The surface that this antibody Fv covered was a largely polar patch of helices and adjoining loops on a DUF4287 domain-containing protein from Bacteroidota. All structures and outcomes here were computed, with each effect judged by comparing modelled interfaces, and nothing was measured.

Target sequence: MDKALKTMIDNMPKNTGKSLAEWKKLLEEKSFAKHSEGVKYLKTEHNVTHGFANTIVTLSKDQDNSSEDLIENQYNGK

Starting design: VH: QVQLVQSGAEVKKPGASVKVSCKASGYTFTDNNIHWVRQAPGQGLEWMGWISRSGEYTNYAQKFQGRVTMTRDTSISTAYMELSRLRSDDTAVYYCARKDIGDDDSDDGGFQYWGQGTLVTVSS VL: DIQMTQSPSSLSASVGDRVTITCRASQSVSSNVNWYQQKPGKAPKLLIYAASKLQSGVPSRFSGSGSGTDFTLTISSLQPEDFATYYCQQQEFLPWTFGQGTKVEIK

This is the structural model for those sequences.
């Protein structure tokens, strides 16, 4: 796991109010079709900052995607 | 344009409660969270917490946990902040505020929109 | 809670002066710092967000810089309407916190 990503995950409760596991469970219940819809939901409903919102949505839909795609999406604010 | 209009000044005794309203116009009320920030006379700004756009979620600064309740009524585009068991050091101007969030903006904005403030005075 | 410490607490300056206000966070807040201007009896006005980005409608004489723990607001040429109190604010860690303010007064 990337050091920057691990730090972000470790800080997630303090920055966002919930752990990554809690966020993943919530997003599974909401079942957003698009990445941008999930990001907007977290930013507007839960006051999550953009970087954390993008990371949460990316990791909640984690599949057999390459690590490079995950890292690029996170750092490009997708 | 976007406006947040708050209820008028209040004078309260210690131990009472106050409920401040914040009526929104010029945007779709259910698109944004509402934050509450207070400022004691001659002092700086203090963030109190927020209520989510749906009203389903809240987050309160620990200092106010157990004394503050934030609610909203989407039918009249109004958010509320209620502070109970008032003390003299709760005397402050109370502001509602909204962040500016763009669809494709990768950066987080600050509090672009503020209500005019509501002075709450707590005195014996 | 993250403490935001502004320096100086107050300053006196003349129209046309370059003014620099600093804000130090008690731990890294990345670039999640905003700057506000407040005049007596008025709500704060957002000037700078994300440490260095100018809010729409704010004059270009205002600029911000910094990342991590040390942040600066600069007014390149002070104007009569700039005499006010300025606040930094972090939004990296809950609860969100403001600096104590810097009052800019006419010399």
């Amino acid at each position: 796991m990337d050091k920057a990503l691990k730090t972000m995950i470790d800080n997630m409760p303090k920055n966002t109010g919930k752990s990554l596991a809690e966020w993943k469970k919530l997003l599974e219940e909401k079942s957003f079709a698009k990445h941008s819809e999930g990001v907007k939901y977290l930013k507007t409903e839960h006051n999550v900052t953009h970087g954390f919102a993008n990371t949460i949505v990316t990791l909640s839909k984690d599949q057999d995607n390459s690590s490079e795609d995950l890292i690029e999406n996170q750092y490009n604010g997708k | 344009q976007v406006q947040l209009v708050q209820s008028g000044a209040e004078v309260k005794k210690p131990g009472a409660s106050v409920k401040v309203s914040c009526k929104a116009s010029g945007y779709t009320f259910t698109d944004n969270n509402i934050h509450w920030v207070r400022q004691a006379p001659g002092q700086g700004l203090e963030w109190m917490g927020w209520i989510s756009r749906s009203g389903e979620y809240t987050n309160y600064a620990q200092k106010f946990q157990g004394r503050v309740t934030m609610t909203r009524d989407t039918s009249i585009s109004t958010a509320y902040m209620e502070l109970s068991r008032l003390r003299s050091d709760d005397t402050a101007v109370y502001y509602c505020a909204r962040k500016d969030i763009g669809d494709d903006d990768s950066d987080d904005g600050g509090f672009q929109y503020w209500g005019q403030g509501t002075l709450v005075t707590v005195s014996s | 809670d993250i403490q935001m410490t502004q320096s100086p607490s107050s300053l006196s300056a003349s129209v046309g002066d370059r003014v620099t206000i600093t804000c130090r966070a008690s731990q890294s807040v990345s670039s999640n710092v905003n700057w506000y201007q407040q005049k007596p009896g008025k709500a704060p006005k957002l000037l700078i967000y994300a440490a260095s980005k100018l809010q729409s409608g704010v004059p270009s004489r205002f600029s911000g810089s910094g990342s991590g723990t040390d942040f600066t607001l600069t007014i390149s040429s002070l104007q009569p309407e700039d005499f006010a109190t300025y606040y930094c604010q972090q939004q990296e860690f809950l609860p969100w916190t403001f600096g104590q303010g810097t009052k800019v007064e006419i010399k």

Numbering runs sequentially along each chain. Antibody residues carry HC or LC, for heavy or light chain, and residues without a prefix belong to the target.

At the outset, HC CDR2 gathered around Glu45 and His46, HC CDR3 reached Thr49 and His50, and LC CDR3 lay against Lys14 and Asn15. Each candidate was made from, and compared with, the best design up to that point, called the working design.

## Candidate 1: HC 33 and 108

HC Asn33His with HC Asp108His gave a predicted loss. The CDR1 asparagine had hydrogen-bonded to the Thr44 backbone, and the CDR3 aspartate to the His50 backbone. Bulkier rings may have fitted these spots poorly, but the complex was too uncertain to tell.

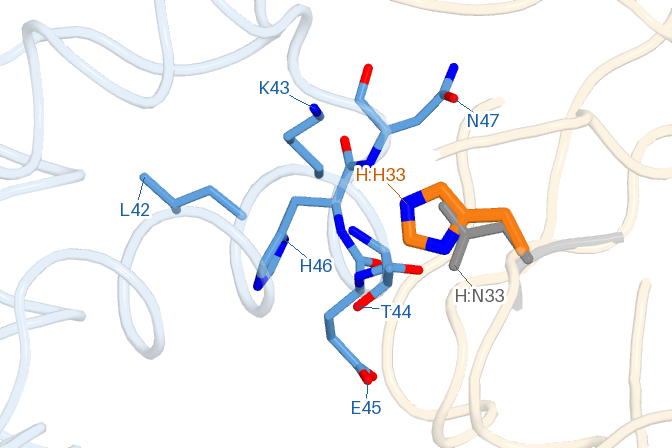
HC Asn33His (old side chain gray, new orange) is overlaid on the earlier pose near target Thr44 and Glu45 (blue). Here and below, any dashes link polar atoms that lie close in one sampled model; a bond that most other predictions lack is treated as absent in the text.

## Candidate 2: HC 50 and 108

HC Trp50Leu and HC Asp108Thr were predicted to be harmful together. The tryptophan had spread across Glu45, His46 and Asn47, a span leucine probably could not cover. No reliable placement emerged to show either new residue's contacts.

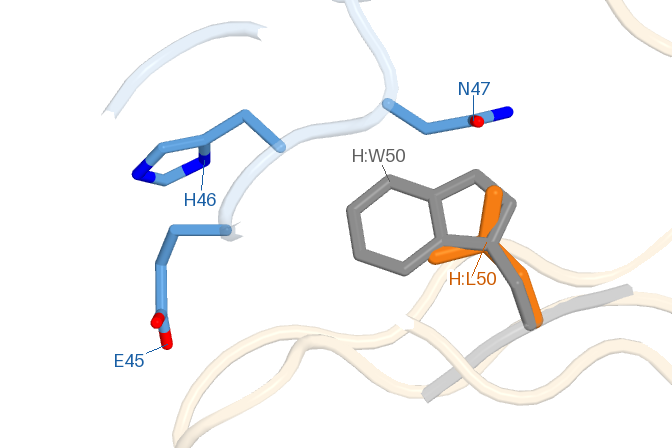
HC Trp50Leu is overlaid near Glu45, His46 and Asn47.

## Candidate 3: HC 52 and 101

With HC Ser52Thr and HC Ile101Tyr, predicted binding was weaker. The serine had hydrogen-bonded to Glu45, while the isoleucine rested against Lys43 and Thr44. Both replacements added bulk, so crowding was possible, though the new arrangement remained unresolved.

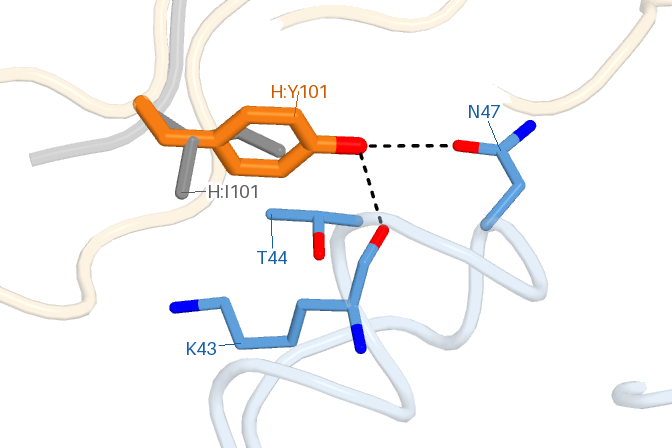
HC Ile101Tyr appears with Lys43 and Thr44.

## Candidate 4: HC 50, 53 and 101, LC 92

HC Trp50Ser, HC Arg53Tyr, HC Ile101Tyr and LC Glu92Asn brought a predicted loss. They removed the broad tryptophan ring, the arginine's salt bridge to Glu45 and the glutamate side chain that bonded to Asn15. With no dependable structure, none could be singled out.

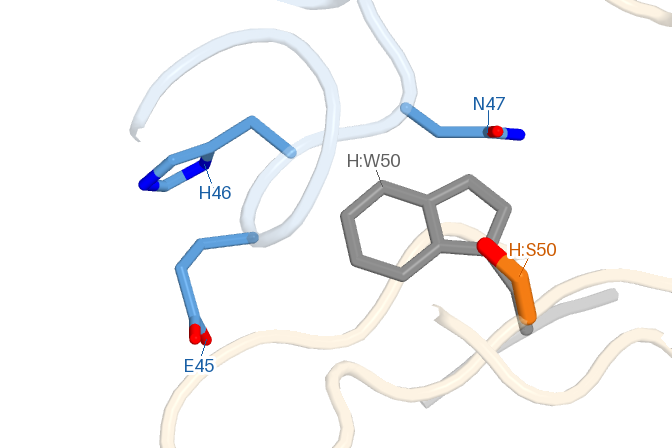
HC Trp50Ser is shown beside Glu45, His46 and Asn47.

## Candidate 5: HC 31 and 57

The candidate carrying HC Asp31Ser and HC Tyr57Leu was predicted to bind more weakly. The aspartate had only grazed Thr44, whereas the tyrosine lay against Glu45 and His46. Losing that flat ring seemed the likelier cause, although the binder's position was uncertain.

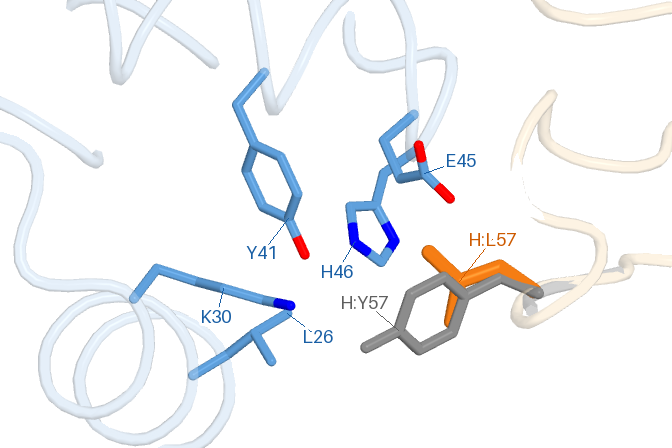
HC Tyr57Leu is overlaid near Tyr41, Glu45 and His46.

## Candidate 6: HC 54 and 57

Pairing HC Ser54Gly with HC Tyr57Pro weakened predicted binding. The serine had held Glu45 through both backbone and side chain. Glycine lacks its hydroxyl, and proline removed the ring while perhaps bending CDR2, but the model did not settle on a complex.

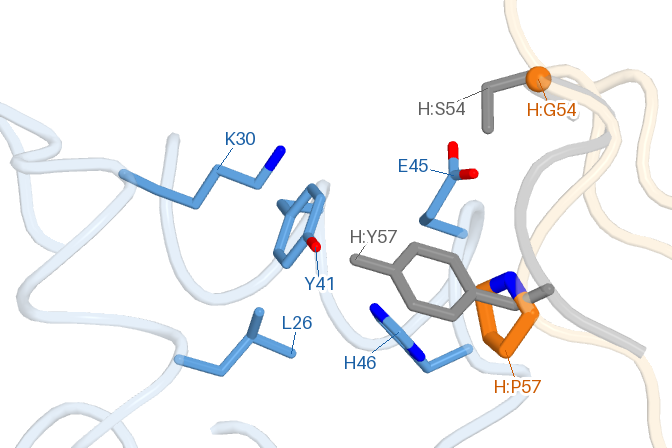
HC Tyr57Pro and HC Ser54Gly are overlaid near Glu45 and His46.

## Candidate 7: HC 54 and 55

A predicted loss followed HC Ser54Tyr and HC Gly55Leu. The serine had bonded to Glu45, with the glycine just within reach of it. Large side chains may have strained this CDR2 turn, though their contacts could not be established.

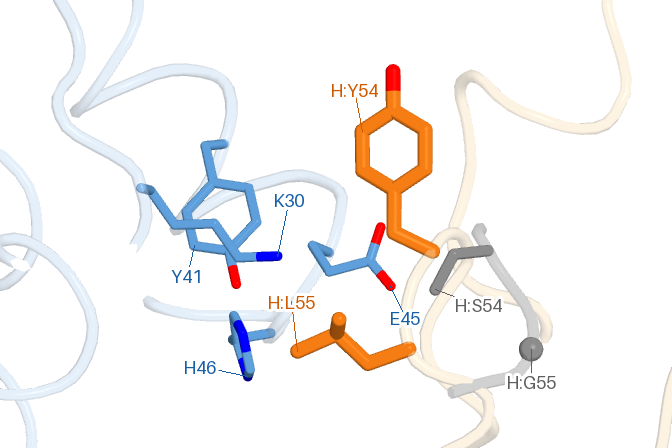
HC Ser54Tyr and HC Gly55Leu are overlaid near Glu45 and His46.

## Candidate 8: HC 99 and 108

HC Lys99Gln with HC Asp108Lys gave a predicted gain. The old lysine had merely brushed Asn47, but glutamine, whose amide can both donate and accept, hydrogen-bonded to it. The new lysine lay along Asn47 and Thr49, and HC Asp105 took over the contact with His50. Although HC Asn33 lost its bond to Thr44 and HC Ile101 left that residue, this became the working design.

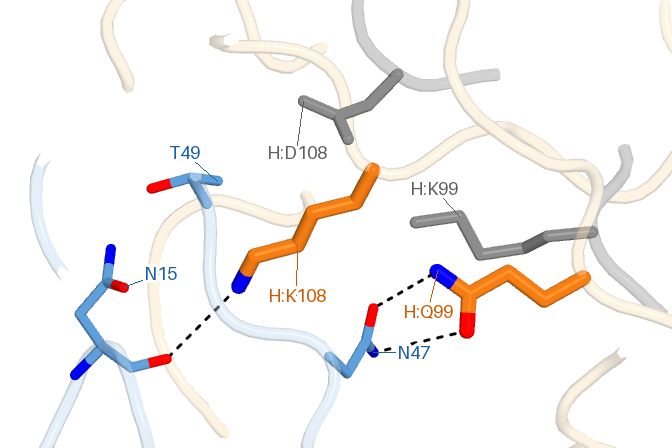
HC Asp108Lys and HC Lys99Gln appear with Asn15, Asn47 and Thr49, the old binder laid onto the new pose.

## Candidate 9: LC 30 and 31

LC Ser30Phe and LC Ser31Tyr produced a large predicted loss. Neither CDR1 serine had touched the target consistently, and the aromatic version could not be placed reliably, so the contacts offered no explanation.

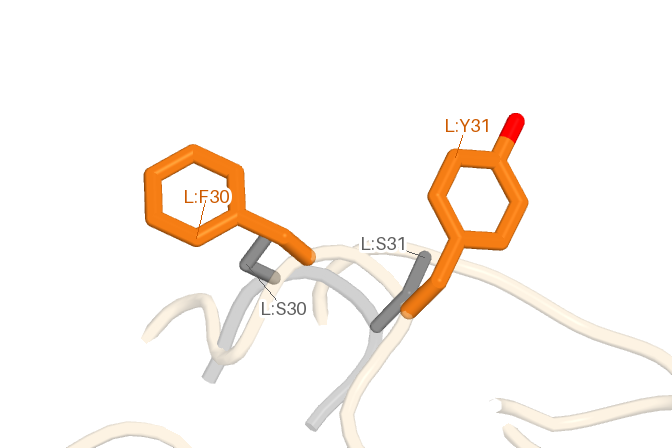
LC Ser30Phe and LC Ser31Tyr are overlaid with no target residue close enough to draw.

## Candidate 10: HC 58, 105 and 107, LC 31

HC Thr58Asn, HC Asp105Pro, HC Asp107Thr and LC Ser31Tyr were jointly predicted to be helpful. Proline kept the aspartate's contact and backbone hydrogen bond with His50, and the new threonine came to graze Thr49. HC 58 and LC 31 stayed clear of the target, while HC Ser52 lost its hold on Glu45. A stiffer, less acidic CDR3 may have helped, but the contacts did not show why. All four were carried forward.

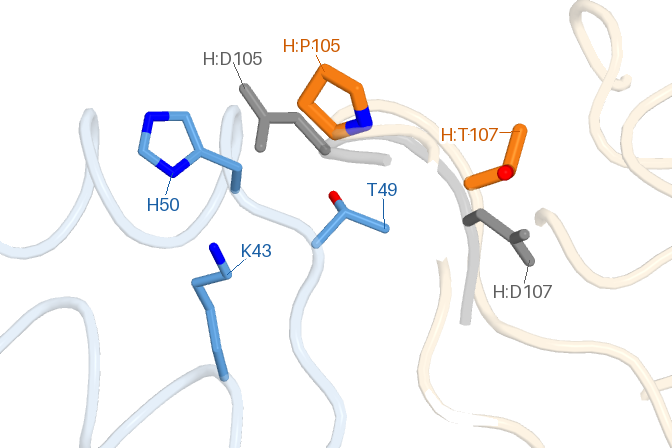
HC Asp105Pro and HC Asp107Thr are shown with Thr49 and His50.

## Candidate 11: HC 99 and 108

Reverting through HC Gln99Lys and HC Lys108Asp was predicted to be harmful. The binder shifted, the aspartate formed a salt bridge with Lys43, and HC Ser52 regained Glu45. However, the glutamine's bond to Asn47 disappeared, as did those from HC Lys108 to the Asn15 and Asn47 backbones and from HC Pro105 to His50. That network apparently mattered more than the salt bridge.

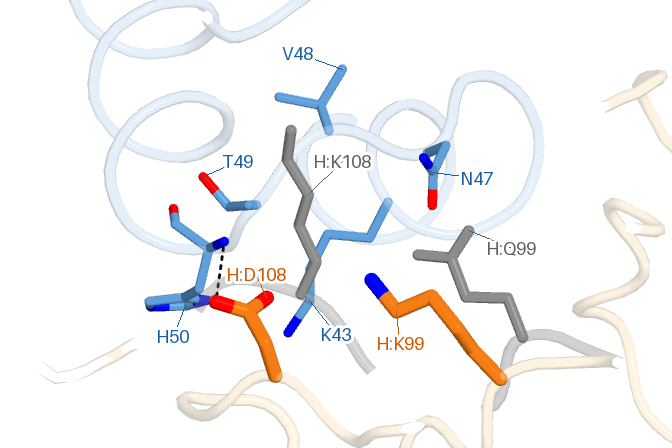
HC Lys108Asp and HC Gln99Lys appear with Lys43, Asn47 and His50, the old binder laid onto the new pose.

## Candidate 12: LC 93 and 94

Predicted binding was much weaker with LC Phe93Asp and LC Leu94Met. The phenylalanine had covered Asn11, Lys14 and Asn15, and the leucine had bonded backbone to backbone with Lys14. The new complex was unresolved, but a short, charged aspartate would be a poor substitute for that ring.

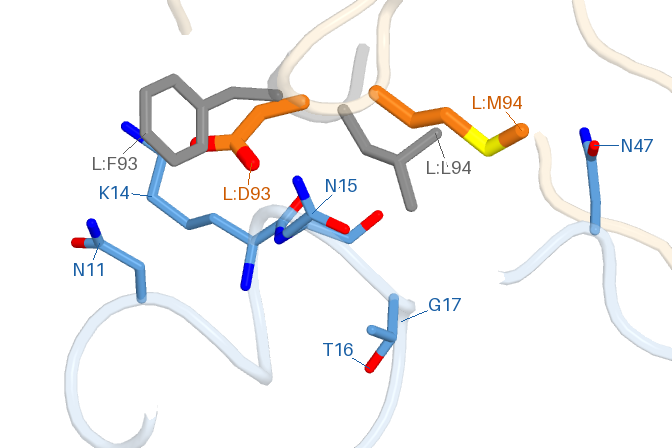
LC Leu94Met and LC Phe93Asp are overlaid near Asn11, Lys14 and Asn15.

## Candidate 13: HC 99 and 107

HC Gln99Arg plus HC Thr107Tyr caused a large predicted loss. The glutamine had bonded to Asn47, while the threonine only skimmed Thr49. A long, positive side chain may have suited Asn47 poorly, though without a trustworthy structure the tyrosine could equally have been responsible.

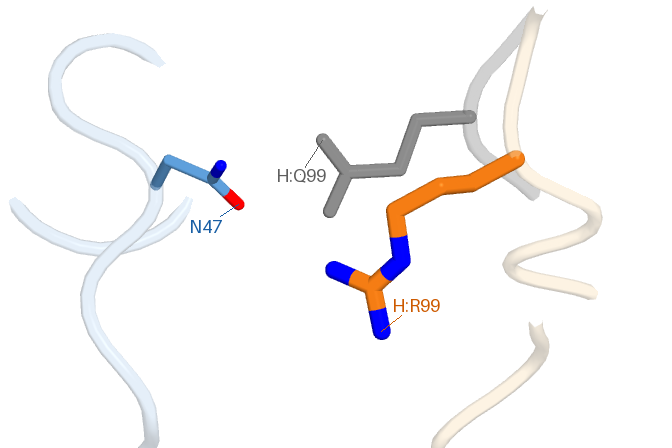
HC Gln99Arg is overlaid near Asn47.

## Candidate 14: HC 32, LC 30

With HC Asn32Tyr and LC Ser30Phe, the antibody was predicted to bind more tightly, and both entered the working design. HC 32 remained out of contact, but the phenylalanine reached Tyr75, offering a ring to a ring where serine had made no lasting contact. HC Pro105 added a backbone bond to Gly51 and HC Ser106 bonded to Gln74, while LC Phe93 left Asn15. Both replacements from candidate 9 were now present, suggesting that their effect depended on the surrounding sequence.

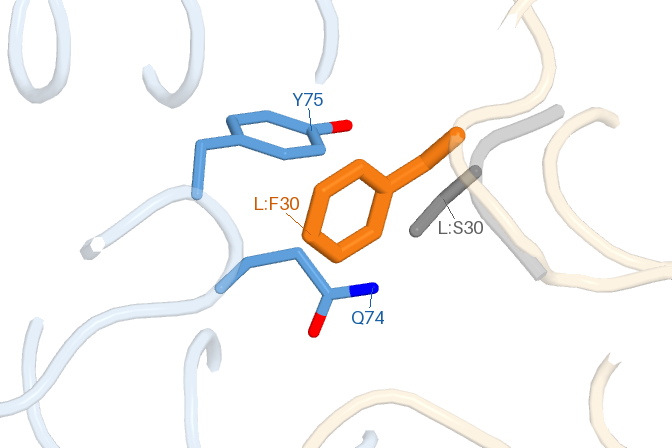
LC Ser30Phe is shown with Gln74 and Tyr75.

## Candidate 15: HC 52 and 57

HC Ser52Asp and HC Tyr57Val were predicted to be very harmful. The tyrosine had by now added a hydrogen bond to Tyr41, which valine could not make, and aspartate risked repelling nearby Glu45. Both explanations were inferences, since the docking was uncertain.

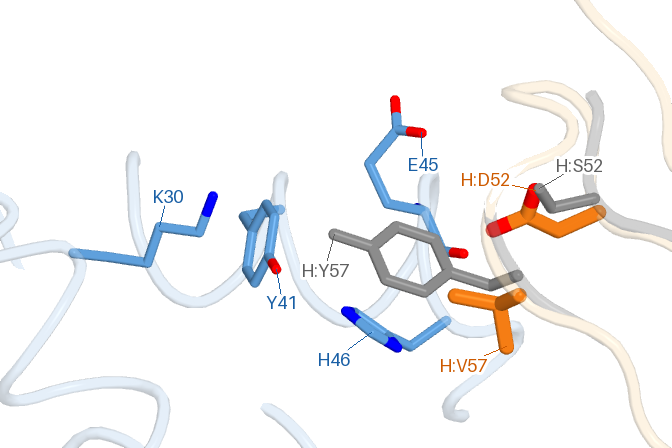
HC Tyr57Val and HC Ser52Asp are overlaid near Tyr41, Glu45 and His46.

## Candidate 16: HC 52, 54 and 106, LC 93

A large predicted loss came with HC Ser52Thr, HC Ser54Trp, HC Ser106Asp and LC Phe93Val. The CDR2 serines had been only lightly in touch with Glu45, but HC Ser106 had bonded to Gln74 and the phenylalanine had covered Asn11 and Lys14. Disturbing either could have mattered, but no clear complex emerged.

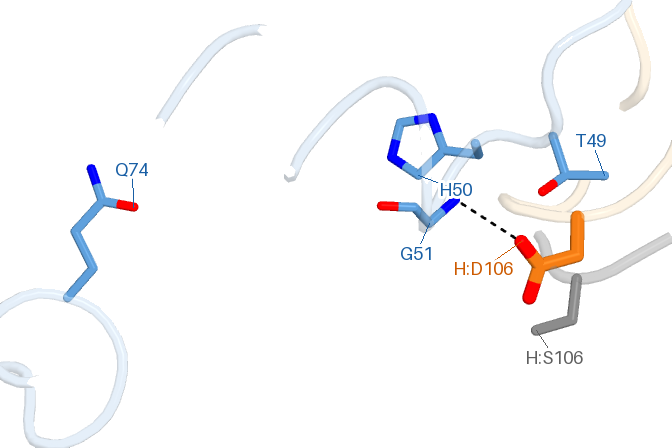
HC Ser106Asp appears with His50, Gly51 and Gln74.

## Candidate 17: HC 99 and 105

HC Gln99Lys with HC Pro105Ile left predicted binding much weaker. The glutamine had held Asn47, and the proline had made backbone bonds with His50 and Gly51. New contacts were uncertain, but lysine here had previously only brushed Asn47, and isoleucine may have loosened the loop.

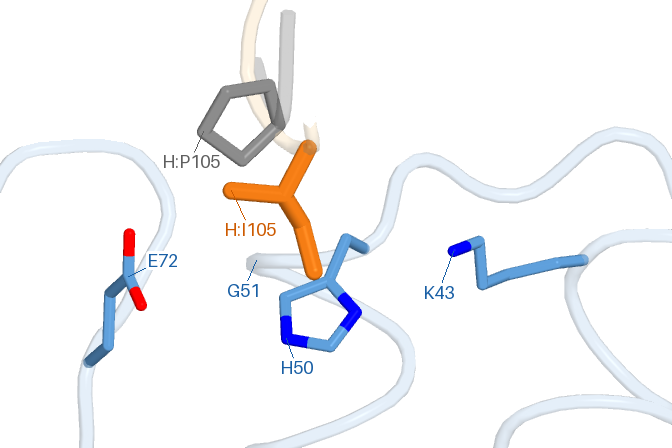
HC Pro105Ile is overlaid near His50 and Gly51.

## Candidate 18: HC 57, LC 92

The combination of HC Tyr57Thr and LC Glu92His was predicted to bind far more weakly. The glutamate had linked Asn15, Gln74 and Tyr75 by hydrogen bonds, which histidine probably could not reproduce, and threonine lacked the reach to Tyr41. The model gave no firm placement.

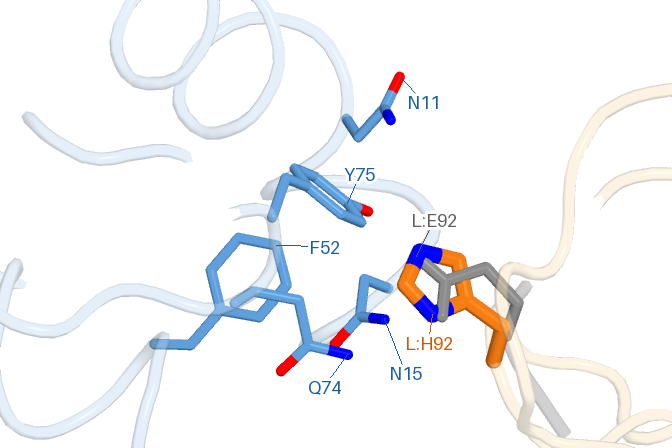
LC Glu92His is overlaid near Asn15, Gln74 and Tyr75.

## The design and its target

Candidate 14 was the best overall, with a confidently modelled interface and far stronger predicted binding than the start. It carried HC Asn32Tyr, HC Thr58Asn, HC Lys99Gln, HC Asp105Pro, HC Asp107Thr, HC Asp108Lys, LC Ser30Phe and LC Ser31Tyr.

Final design: VH: QVQLVQSGAEVKKPGASVKVSCKASGYTFTDYNIHWVRQAPGQGLEWMGWISRSGEYNNYAQKFQGRVTMTRDTSISTAYMELSRLRSDDTAVYYCARQDIGDDPSTKGGFQYWGQGTLVTVSS VL: DIQMTQSPSSLSASVGDRVTITCRASQSVFYNVNWYQQKPGKAPKLLIYAASKLQSGVPSRFSGSGSGTDFTLTISSLQPEDFATYYCQQQEFLPWTFGQGTKVEIK

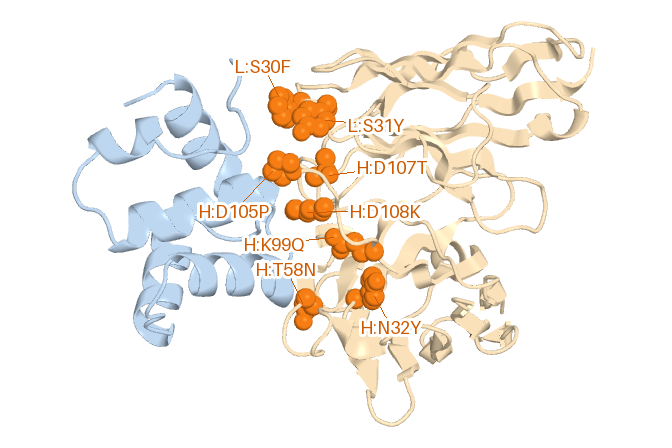
The whole final complex shows the target in pale blue, the binder in pale orange and the changed side chains as orange spheres.

Because replacements always came in groups, lessons about single positions remained inferences. At the centre, the predictions favored an amide at HC 99 for Asn47, together with lysine at HC 108 reaching the Asn15 backbone. They favored proline at HC 105 against His50 and Gly51, serine at HC 106 for Gln74, arginine at HC 53 for Glu45, and glutamate at LC 92 linking Asn15, Gln74 and Tyr75.

Around this polar network they favored aromatic rings: HC Trp50 on His46 and Asn47, HC Tyr57 beside Tyr41, Glu45 and His46, LC Phe93 on Asn11 and Lys14, and LC Phe30 on Tyr75. They argued against shrinking the rings at HC 50, HC 57 and LC 93, adding bulk or negative charge to the small CDR2 residues near Glu45, and placing a positive side chain at HC 99.